Editing an antibody Fv against ribosomal protein uL3c

A loop lysine was the landmark of this site on large ribosomal subunit protein uL3c (RPL3) from Bigelowiella natans. In the starting complex, tyrosines and a leucine from the antibody gathered around it, with arginine-bearing helices of the target alongside. Every structure and every verdict on binding here came from prediction, not measurement.

Target sequence: AAAARASSSALVALPGGRMIEVPHMTKDYRDVKVCSRQRKWEIREHMRDPIKMGLMGTKAGMTTYYDDEGIAHPVTVIALEAGNVVTQVKTKETDGYDAVQLAYKETRDRTIPWPERQHLRKHGNVKAMKHLKEFKIADVSEFTPGQQLKAEELFEVGDLVDVSGTSSGKGFQGSIRRWGMKRGPMSHGSKSHRQHGSIGCSATPSRVYKGLKMAGRMGNERKTVKKLPVMMVNDEEKYIVVRGSVPGKKGTIVELRPTKIVGKHC

Starting Fv: VH: QVQLVQSGAEVKKPGASVKVSCKASGYTFTDYYMHWVRQAPGQGLEWMGYINPSGGYTKYNEKFKGKATMTSDTSASTAYMELSSLRSDDTAVYYCARGDLYEGYFDYWGQGTTVTVSS VL: DIVMTQSPSTLSASVGDRVTITCKASQSIDSYVAWYQQKPGKAPKLLISDASSLESGVPSRFSGSGSGTEFTLTISSLQPDDFATYFCQQYDESPYTFGQGTKLEIK

Predicted starting complex, target first:
Amino acid sequence: AAAARASSSALVALPGGRMIEVPHMTKDYRDVKVCSRQRKWEIREHMRDPIKMGLMGTKAGMTTYYDDEGIAHPVTVIALEAGNVVTQVKTKETDGYDAVQLAYKETRDRTIPWPERQHLRKHGNVKAMKHLKEFKIADVSEFTPGQQLKAEELFEVGDLVDVSGTSSGKGFQGSIRRWGMKRGPMSHGSKSHRQHGSIGCSATPSRVYKGLKMAGRMGNERKTVKKLPVMMVNDEEKYIVVRGSVPGKKGTIVELRPTKIVGKHC
Amino acid sequence: QVQLVQSGAEVKKPGASVKVSCKASGYTFTDYYMHWVRQAPGQGLEWMGYINPSGGYTKYNEKFKGKATMTSDTSASTAYMELSSLRSDDTAVYYCARGDLYEGYFDYWGQGTTVTVSS
Amino acid sequence: DIVMTQSPSTLSASVGDRVTITCKASQSIDSYVAWYQQKPGKAPKLLISDASSLESGVPSRFSGSGSGTEFTLTISSLQPDDFATYFCQQYDESPYTFGQGTKLEIK
């Protein structure tokens, strides 16, 4: 049955311009478990499972998977750029809590401040990396500074992951529109109409101050999309595929963590 | 005295693999990255990649990804590079070279290992 | 990838001459340039790092200069032992790349 769907695939560009061919998923995932009473109890017990290690990636793009019944399923390809190297390992004895720090996305030495470069040298002799993120996990004993994490050792097809990232930014458009877009340019009672959190400025061309004062970003906040099934893991070609969408646009750095809360399928 | 001693010359047929060794002495092996550089006959030098012996982190020149596999054995202070699916254009001298963490230049080189691939 | 272009490809000179080898990068690489000397059948030997920093044990007749995109290696008074091929190398970003080499021949 899997061979019948193998003829279709999609090309996705990874960061750095390398193209990969993501085969159409031929696994029949319609074999979704019916949620028995026993399954419901098992799911509740997993809400207390020890927190396991995750990793970081870069959103590379989305593609569509068509199952045997013709139903379209969106999937997101997450590239594994150079990195996912353990740096600092924290323990309750040394730091009061257990955590593993990961470094991700190798960069030029000069883009990283001296103190951070010394931190990386101290903790595993690690190359300069753009992103350092801490993962609080239950058991740090198997992680050592300088260790490179492999996605195939952390995740299997069918695992549920939570994917965190920064949502798409819209800039300062919203505040400016709210201040005057709907009022029209002919409003001469401008004090009451354009005052929102008064600045106290007396100069007429303080329009920039009012807009900046009222500016709120639409997007650009941390968001987590939970319970995404892992569809593929490929350490050789450096990608993970998850079902659904992840936060941000192409190129957004994301964090993949094993889902702590299970049971949505019931 | 810092010294990098490589394994001897190899003659291989197309499709075979070869594993070149580079034994380091005279310094703390895990304090420096080990790089591999190739030189085809009559040609210039090409950087192939590196390994951090502390933890095994590797980075490959995309040109050699899938061709070369770099490993190390810290207990033996030895770095290895395995070349798979050899072709005639893989005929070259392969050097190991030591580099500091933040420096991509190579202060000490192995003597080179000649790998010849002939049908 | 950053391309390093050396000139000349071959240089003939006499003992005592002052020679200059030029290396041009396809983009600005600050001072992240090293120079190597390679004699036939031998591994390359580091001469200069950071564009101008002379390595320990290298004779003072060797000097380097340049920044940005253009770099030079100068031998102030050529000796018979200086017959070799010279390479520049950038290490600003991966993949690290070498110039094609300059063969220095003694007349």

Numbering runs sequentially along each chain. Binder residues carry VH or VL, and residues without a chain label belong to the target.

At the start, VH Tyr33, VH Tyr50 and VH Leu101 surrounded that lysine, Lys127, while VH Asn52 hydrogen-bonded to the loop backbone just before it. Acidic VL residues faced Arg108 and Arg110.

1. The first mutant was VH S54T/D100E/E103S. VH Ser54 had grazed Gly124, Pro145 and Gly146, VH Asp100 had formed a salt bridge with Arg121, and VH Glu103 had brushed Asp109. Taken together, the edits appeared to disfavor predicted binding strongly, and the starting design remained the running best. The mutant could not be placed reliably on the target, so no contact explained the loss and no single edit could be blamed.

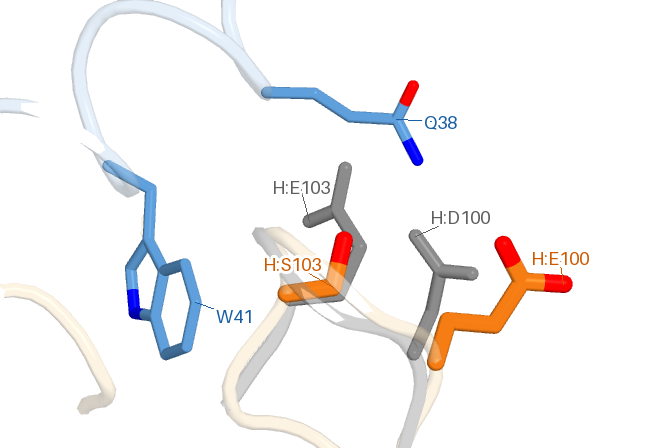
VH D100E/E103S near target Gln38 and Trp41, with the earlier binder superposed on the new pose, old side chains gray, new ones orange and target residues blue. Dashes in these pictures mark polar contacts in a single prediction; the discussion ignores those that don't recur across predictions.

2. Next came VH Y57L/T58S/Y102K. VH Tyr57 had rested on Gly83, Val85, Met129 and Gln148 and hydrogen-bonded to Glu106, while VH Thr58 had skimmed Gln148. VH Tyr102 had lain against Asp109, Arg117 and Arg121, bonding to the Arg117 backbone. The computed verdict was sharply affinity-reducing, and the edits were dropped. No dependable pose emerged. Losing both aromatic rings plausibly cost packing, and a lysine beside arginines could have added repulsion, but these effects were not separated.

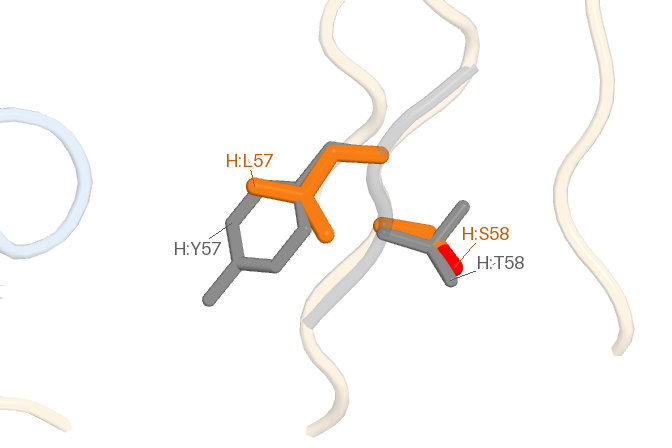
VH Y57L/T58S, with the earlier binder superposed on the new pose.

3. VH L101I altered a leucine that had nestled against Arg121, Asn125, Val126 and Lys127, its backbone hydrogen-bonded to Lys127. For this edit, predicted binding was far lower, and the leucine stayed. The binding geometry was left uncertain. Isoleucine branches closer to the backbone than leucine does, which CDR-H3 may have accommodated poorly in this particular background.

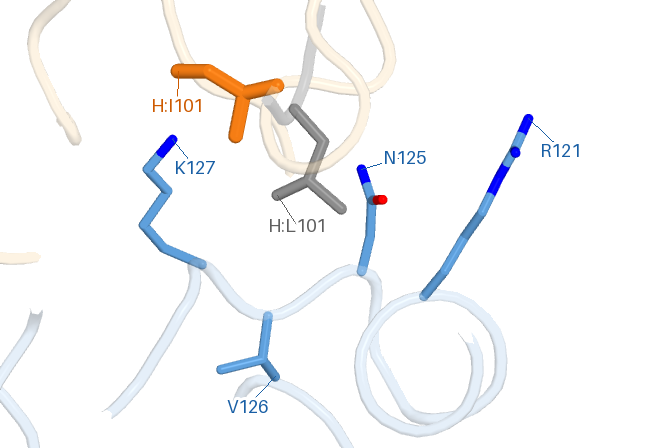
VH L101I with target Arg121, Asn125, Val126 and Lys127.

4. VH L101Y replaced the same leucine, together with VL E55Q at a position that had made no lasting target contact. The pair rendered the binder much less potent in the prediction and was discarded. VH Tyr101 kept only the packing against Arg121, VL Gln55 stayed clear of the target, and VL Glu93 lost its packing against Arg108. The tyrosine was probably too bulky to sit along the Lys127 loop, although it was not tested alone.

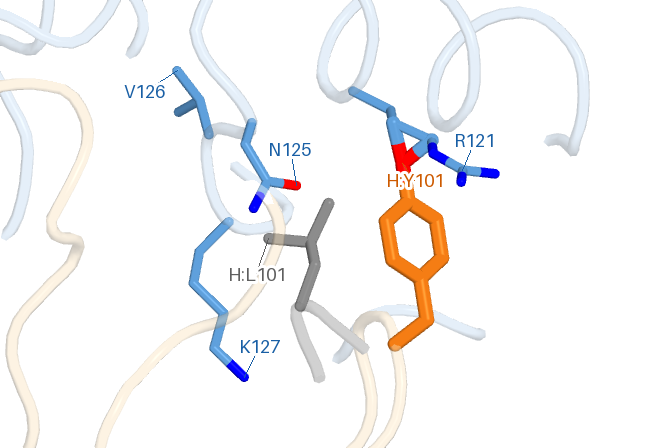
VH L101Y with target Arg121, Asn125, Val126 and Lys127.

5. This mutant combined VH T58E/D100E with VL E55Q. VH Thr58 had skimmed Gln148, VH Asp100 had paired with Arg121, and VL Glu55 had lacked a steady partner. Taken as a set, the edits appeared to favor modelled binding, and the mutant became the running best. VH Glu58 lightly met Gln148 and Lys150, VH Glu100 kept the salt bridge, and VL Gln55 remained uninvolved. The unedited VH Tyr102 gained packing against Lys127 and Ala128 and a hydrogen bond to the Val126 backbone. The longer acid may have let CDR-H3 settle closer, but this comparison could not assign the credit.

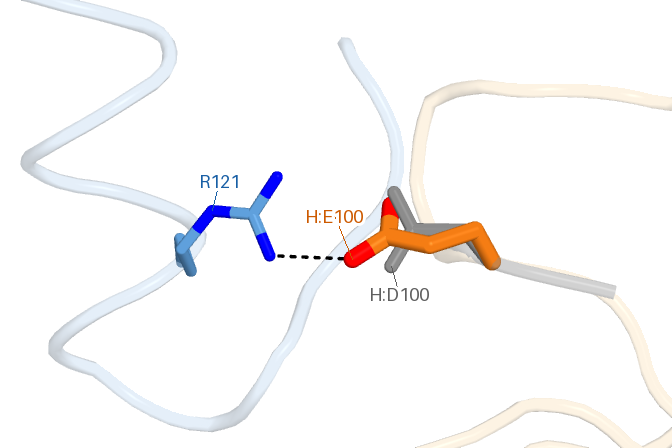
VH D100E with target Arg121.

6. VH E58T/L101I changed the glutamate near Gln148 and Lys150 and the leucine lying against Arg121 and the Lys127 loop. The pair was computed to be roughly affinity-neutral, leaving the running best in place. VH Thr58 just reached Gln148. VH Ile101 lost the packing against Arg121 but held the loop, backbone hydrogen bond included. This sequence differed from mutant 3 only by VH Glu100 and VL Gln55, so one or both apparently made isoleucine tolerable.

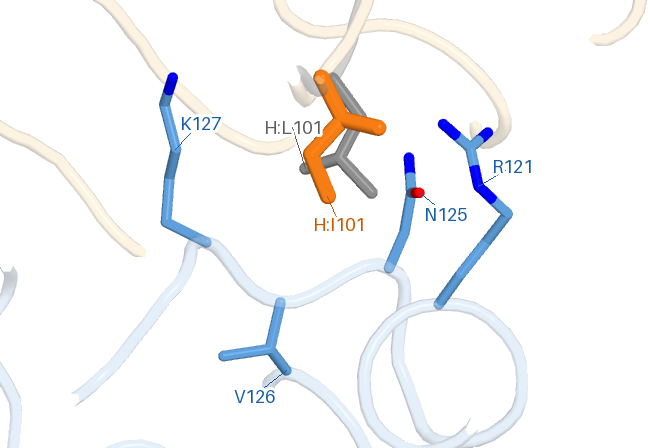
VH L101I beside target Arg121, Asn125, Val126 and Lys127.

7. VH E58T/E100D/L101I repeated those edits and also shortened the acid that had paired with Arg121. For this combination, expected binding was lower, and it was not kept. VH Asp100 still made the salt bridge, and VH Ile101 again held the loop without Arg121. The VH Thr58 backbone bonded to Gln148, while VH Gly55 lost its backbone bond to that residue. Only VH E100D distinguished this mutant from the previous one, suggesting that the longer acid mattered here.

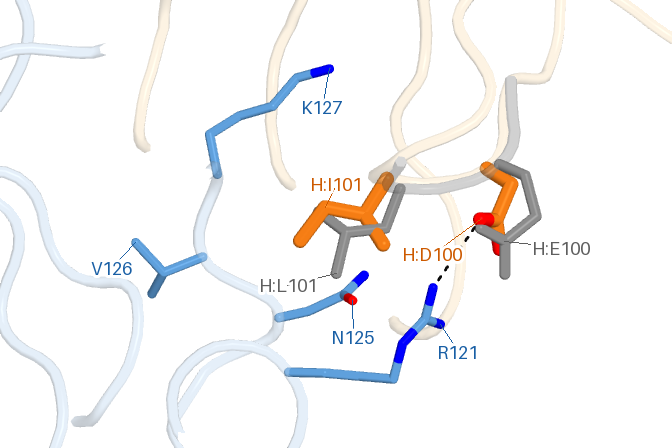
VH E100D/L101I with target Arg121, Asn125, Val126 and Lys127.

8. VH N52S shortened the asparagine that had hydrogen-bonded to the backbone of Gly124 and Asn125. The edit rendered the binder far less potent in the model, so the asparagine was retained. No trustworthy placement was found. An amide can both donate and accept hydrogen bonds at a reach that serine lacks, and this stretch of target backbone probably needed that reach.

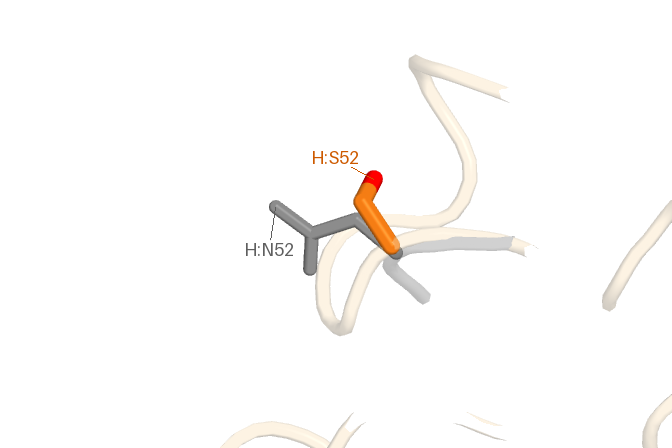
VH N52S, with the earlier binder overlaid on the new pose.

9. VH E100D was then made alone, at the glutamate paired with Arg121. Taken on its own, it probably disfavored predicted binding, and the glutamate stayed. The aspartate still formed the salt bridge, so the contacts did not explain the difference, although its direction agreed with mutants 6 and 7.

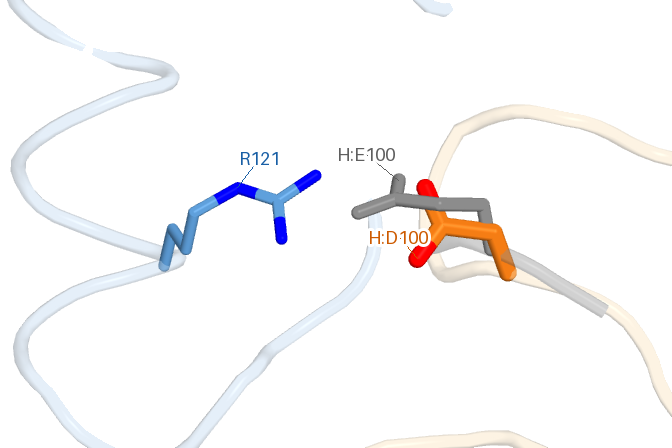
VH E100D with target Arg121.

10. VH S54T added a methyl group to a serine that had only grazed Gly124, Pro145, Gly146 and Gln147. The prediction marked it as affinity-enhancing, and it entered the running best. VH Thr54 now packed against Gly124. Glycine leaves its backbone exposed, and the slightly larger side chain likely filled the space over it. The same edit had been part of mutant 1, a reminder that a group's result says little about each member.

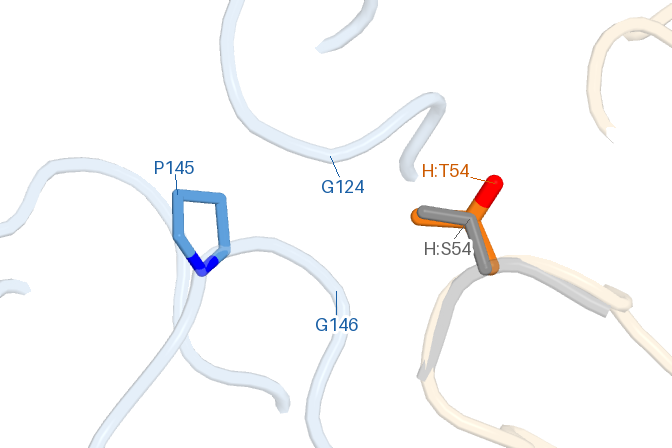
VH S54T with target Gly124, Pro145 and Gly146.

11. VH E103S removed an acid that by now had no persistent target contact. For this edit, computed binding was probably lower, and the running best was unchanged. VH Ser103 brushed Asp109, and a hydrogen bond from VL Tyr96 to Lys127 disappeared. The glutamate may have helped indirectly, by organizing its neighbors or by adding negative charge near a basic surface.

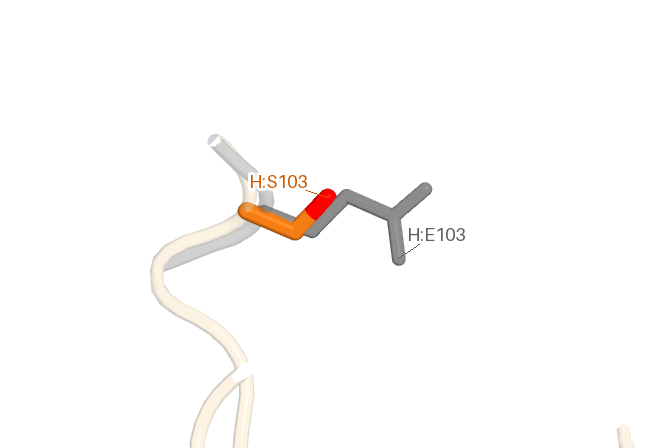
Close-up of VH E103S.

12. VH Y102W/E103S came with VL Q55E. VH Tyr102 had packed against Asp109, Arg117, Arg121, Lys127 and Ala128 and bonded to the backbones of Arg117 and Val126, whereas the other edited residues had no steady partners. The edits probably rendered the binder less potent in the prediction and were set aside. VH Trp102 covered Asp109, Arg117, Gln118 and Arg121 but gave up the hydrogen bonds and the loop packing. VH Ser103 grazed Asp109 and Lys127, VL Glu55 stayed uninvolved, and VL Tyr96 again lost its bond to Lys127. A looser hold on the loop was plausible, but VH E103S alone had fared similarly, so the tryptophan could not be singled out.

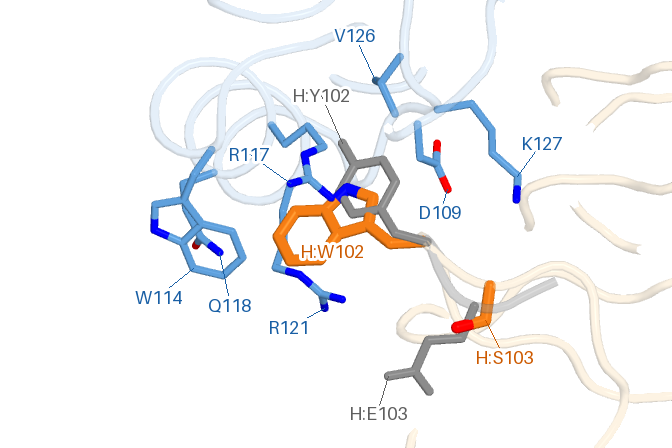
VH Y102W/E103S with target Asp109, Trp114, Arg117, Gln118, Arg121, Val126 and Lys127.

13. This mutant carried VH N52H/K59W/E100W/Y102K and VL Y32W. VH Asn52 had bonded to the loop backbone, VH Lys59 had touched Ala82 and paired with Glu106, and VH Glu100 had paired with Arg121. VH Tyr102 had spanned helix and loop, and VL Tyr32 had leaned on Arg110. The set was modelled as severely affinity-reducing and was abandoned. It gave no credible pose. Removing charged partners while placing a lysine near arginines would be expected to hurt, though no individual cause could be established.

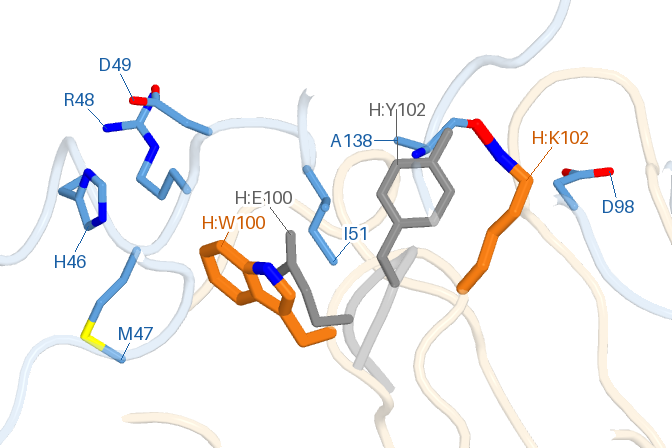
VH E100W/Y102K near target His46, Met47, Arg48 and Asp49, with the earlier binder superposed on the new pose.

14. VH K65R/E100D/Y102W/E103S was combined with VL S28D. The framework residue VH Lys65 had brushed Glu236, Glu237 and Lys238, and VL Ser28 had grazed Arg110. VH Glu100 had paired with Arg121, VH Tyr102 had spanned helix and loop, and VH Glu103 had lacked a steady contact. For this mutant, predicted binding was slightly higher, and it became the running best. VH Arg65 formed a salt bridge with Glu237 and lay against Arg18 despite their like charges, while the VL Asp28 backbone bonded to Arg110. VH Asp100 kept its salt bridge, VH Trp102 rested on Asp109, Arg117 and Arg121, and VH Ser103 skimmed Asp109 and Lys127. VL Tyr96 again let go of Lys127. Since the CDR-H3 edits had looked unhelpful earlier, VH K65R and VL S28D may have outweighed them, but neither was isolated.

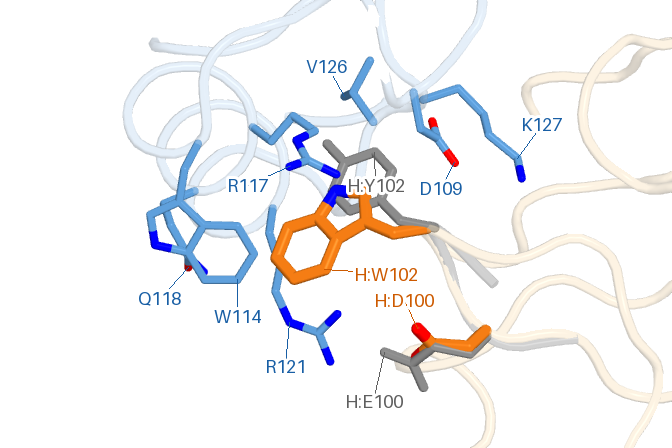
VH E100D/Y102W with target Asp109, Trp114, Arg117, Gln118, Arg121, Val126 and Lys127.

Mutant 14 was the best design overall, with a confidently modelled interface and predicted binding far better than at the start. It carried VH S54T/T58E/K65R/Y102W/E103S and VL S28D/E55Q, with VH position 100 back at its original aspartate.

Final Fv: VH: QVQLVQSGAEVKKPGASVKVSCKASGYTFTDYYMHWVRQAPGQGLEWMGYINPTGGYEKYNEKFRGKATMTSDTSASTAYMELSSLRSDDTAVYYCARGDLWSGYFDYWGQGTTVTVSS VL: DIVMTQSPSTLSASVGDRVTITCKASQDIDSYVAWYQQKPGKAPKLLISDASSLQSGVPSRFSGSGSGTEFTLTISSLQPDDFATYFCQQYDESPYTFGQGTKLEIK

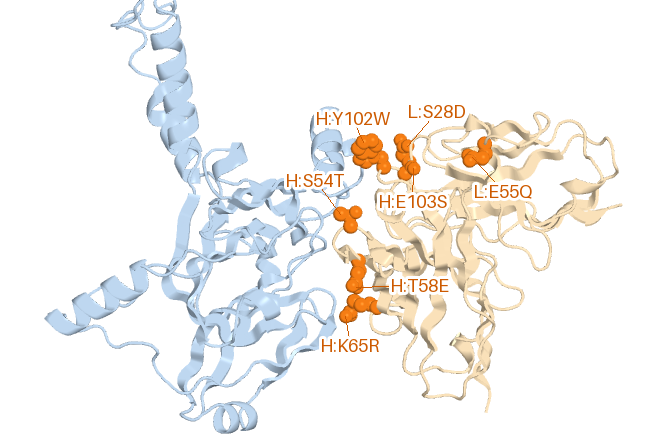
The whole final complex, with the target pale blue, the binder pale orange and side chains that differ from the start shown as orange spheres.

The predictions favored a close fit to the target loop from Gly124 to Lys127. VH Asp31, VH Tyr33 and VH Asn52 supplied hydrogen bonds there, threonine improved on serine at VH position 54, and leucine was the safest residue at VH position 101. Beside the loop, VH Tyr50, VH Tyr57 and VH Lys59 engaged Glu106, although none was tested alone.

Toward the target's arginines, the favored designs presented acids and aromatic rings. Arg121 took an acid at VH position 100, probably glutamate by preference, and the neighboring helical surface accepted tyrosine or tryptophan at VH position 102. VL Asp28, VL Asp30, VL Tyr32, VL Asp92 and VL Glu93 attended to Arg108 and Arg110, while VH Arg65 reached Glu237.

The predictions argued against shortening VH Asn52 and against tyrosine at VH position 101, where even isoleucine depended on its background. They also disfavored combinations that removed the aromatic rings or salt bridges and set a lysine among the target's arginines.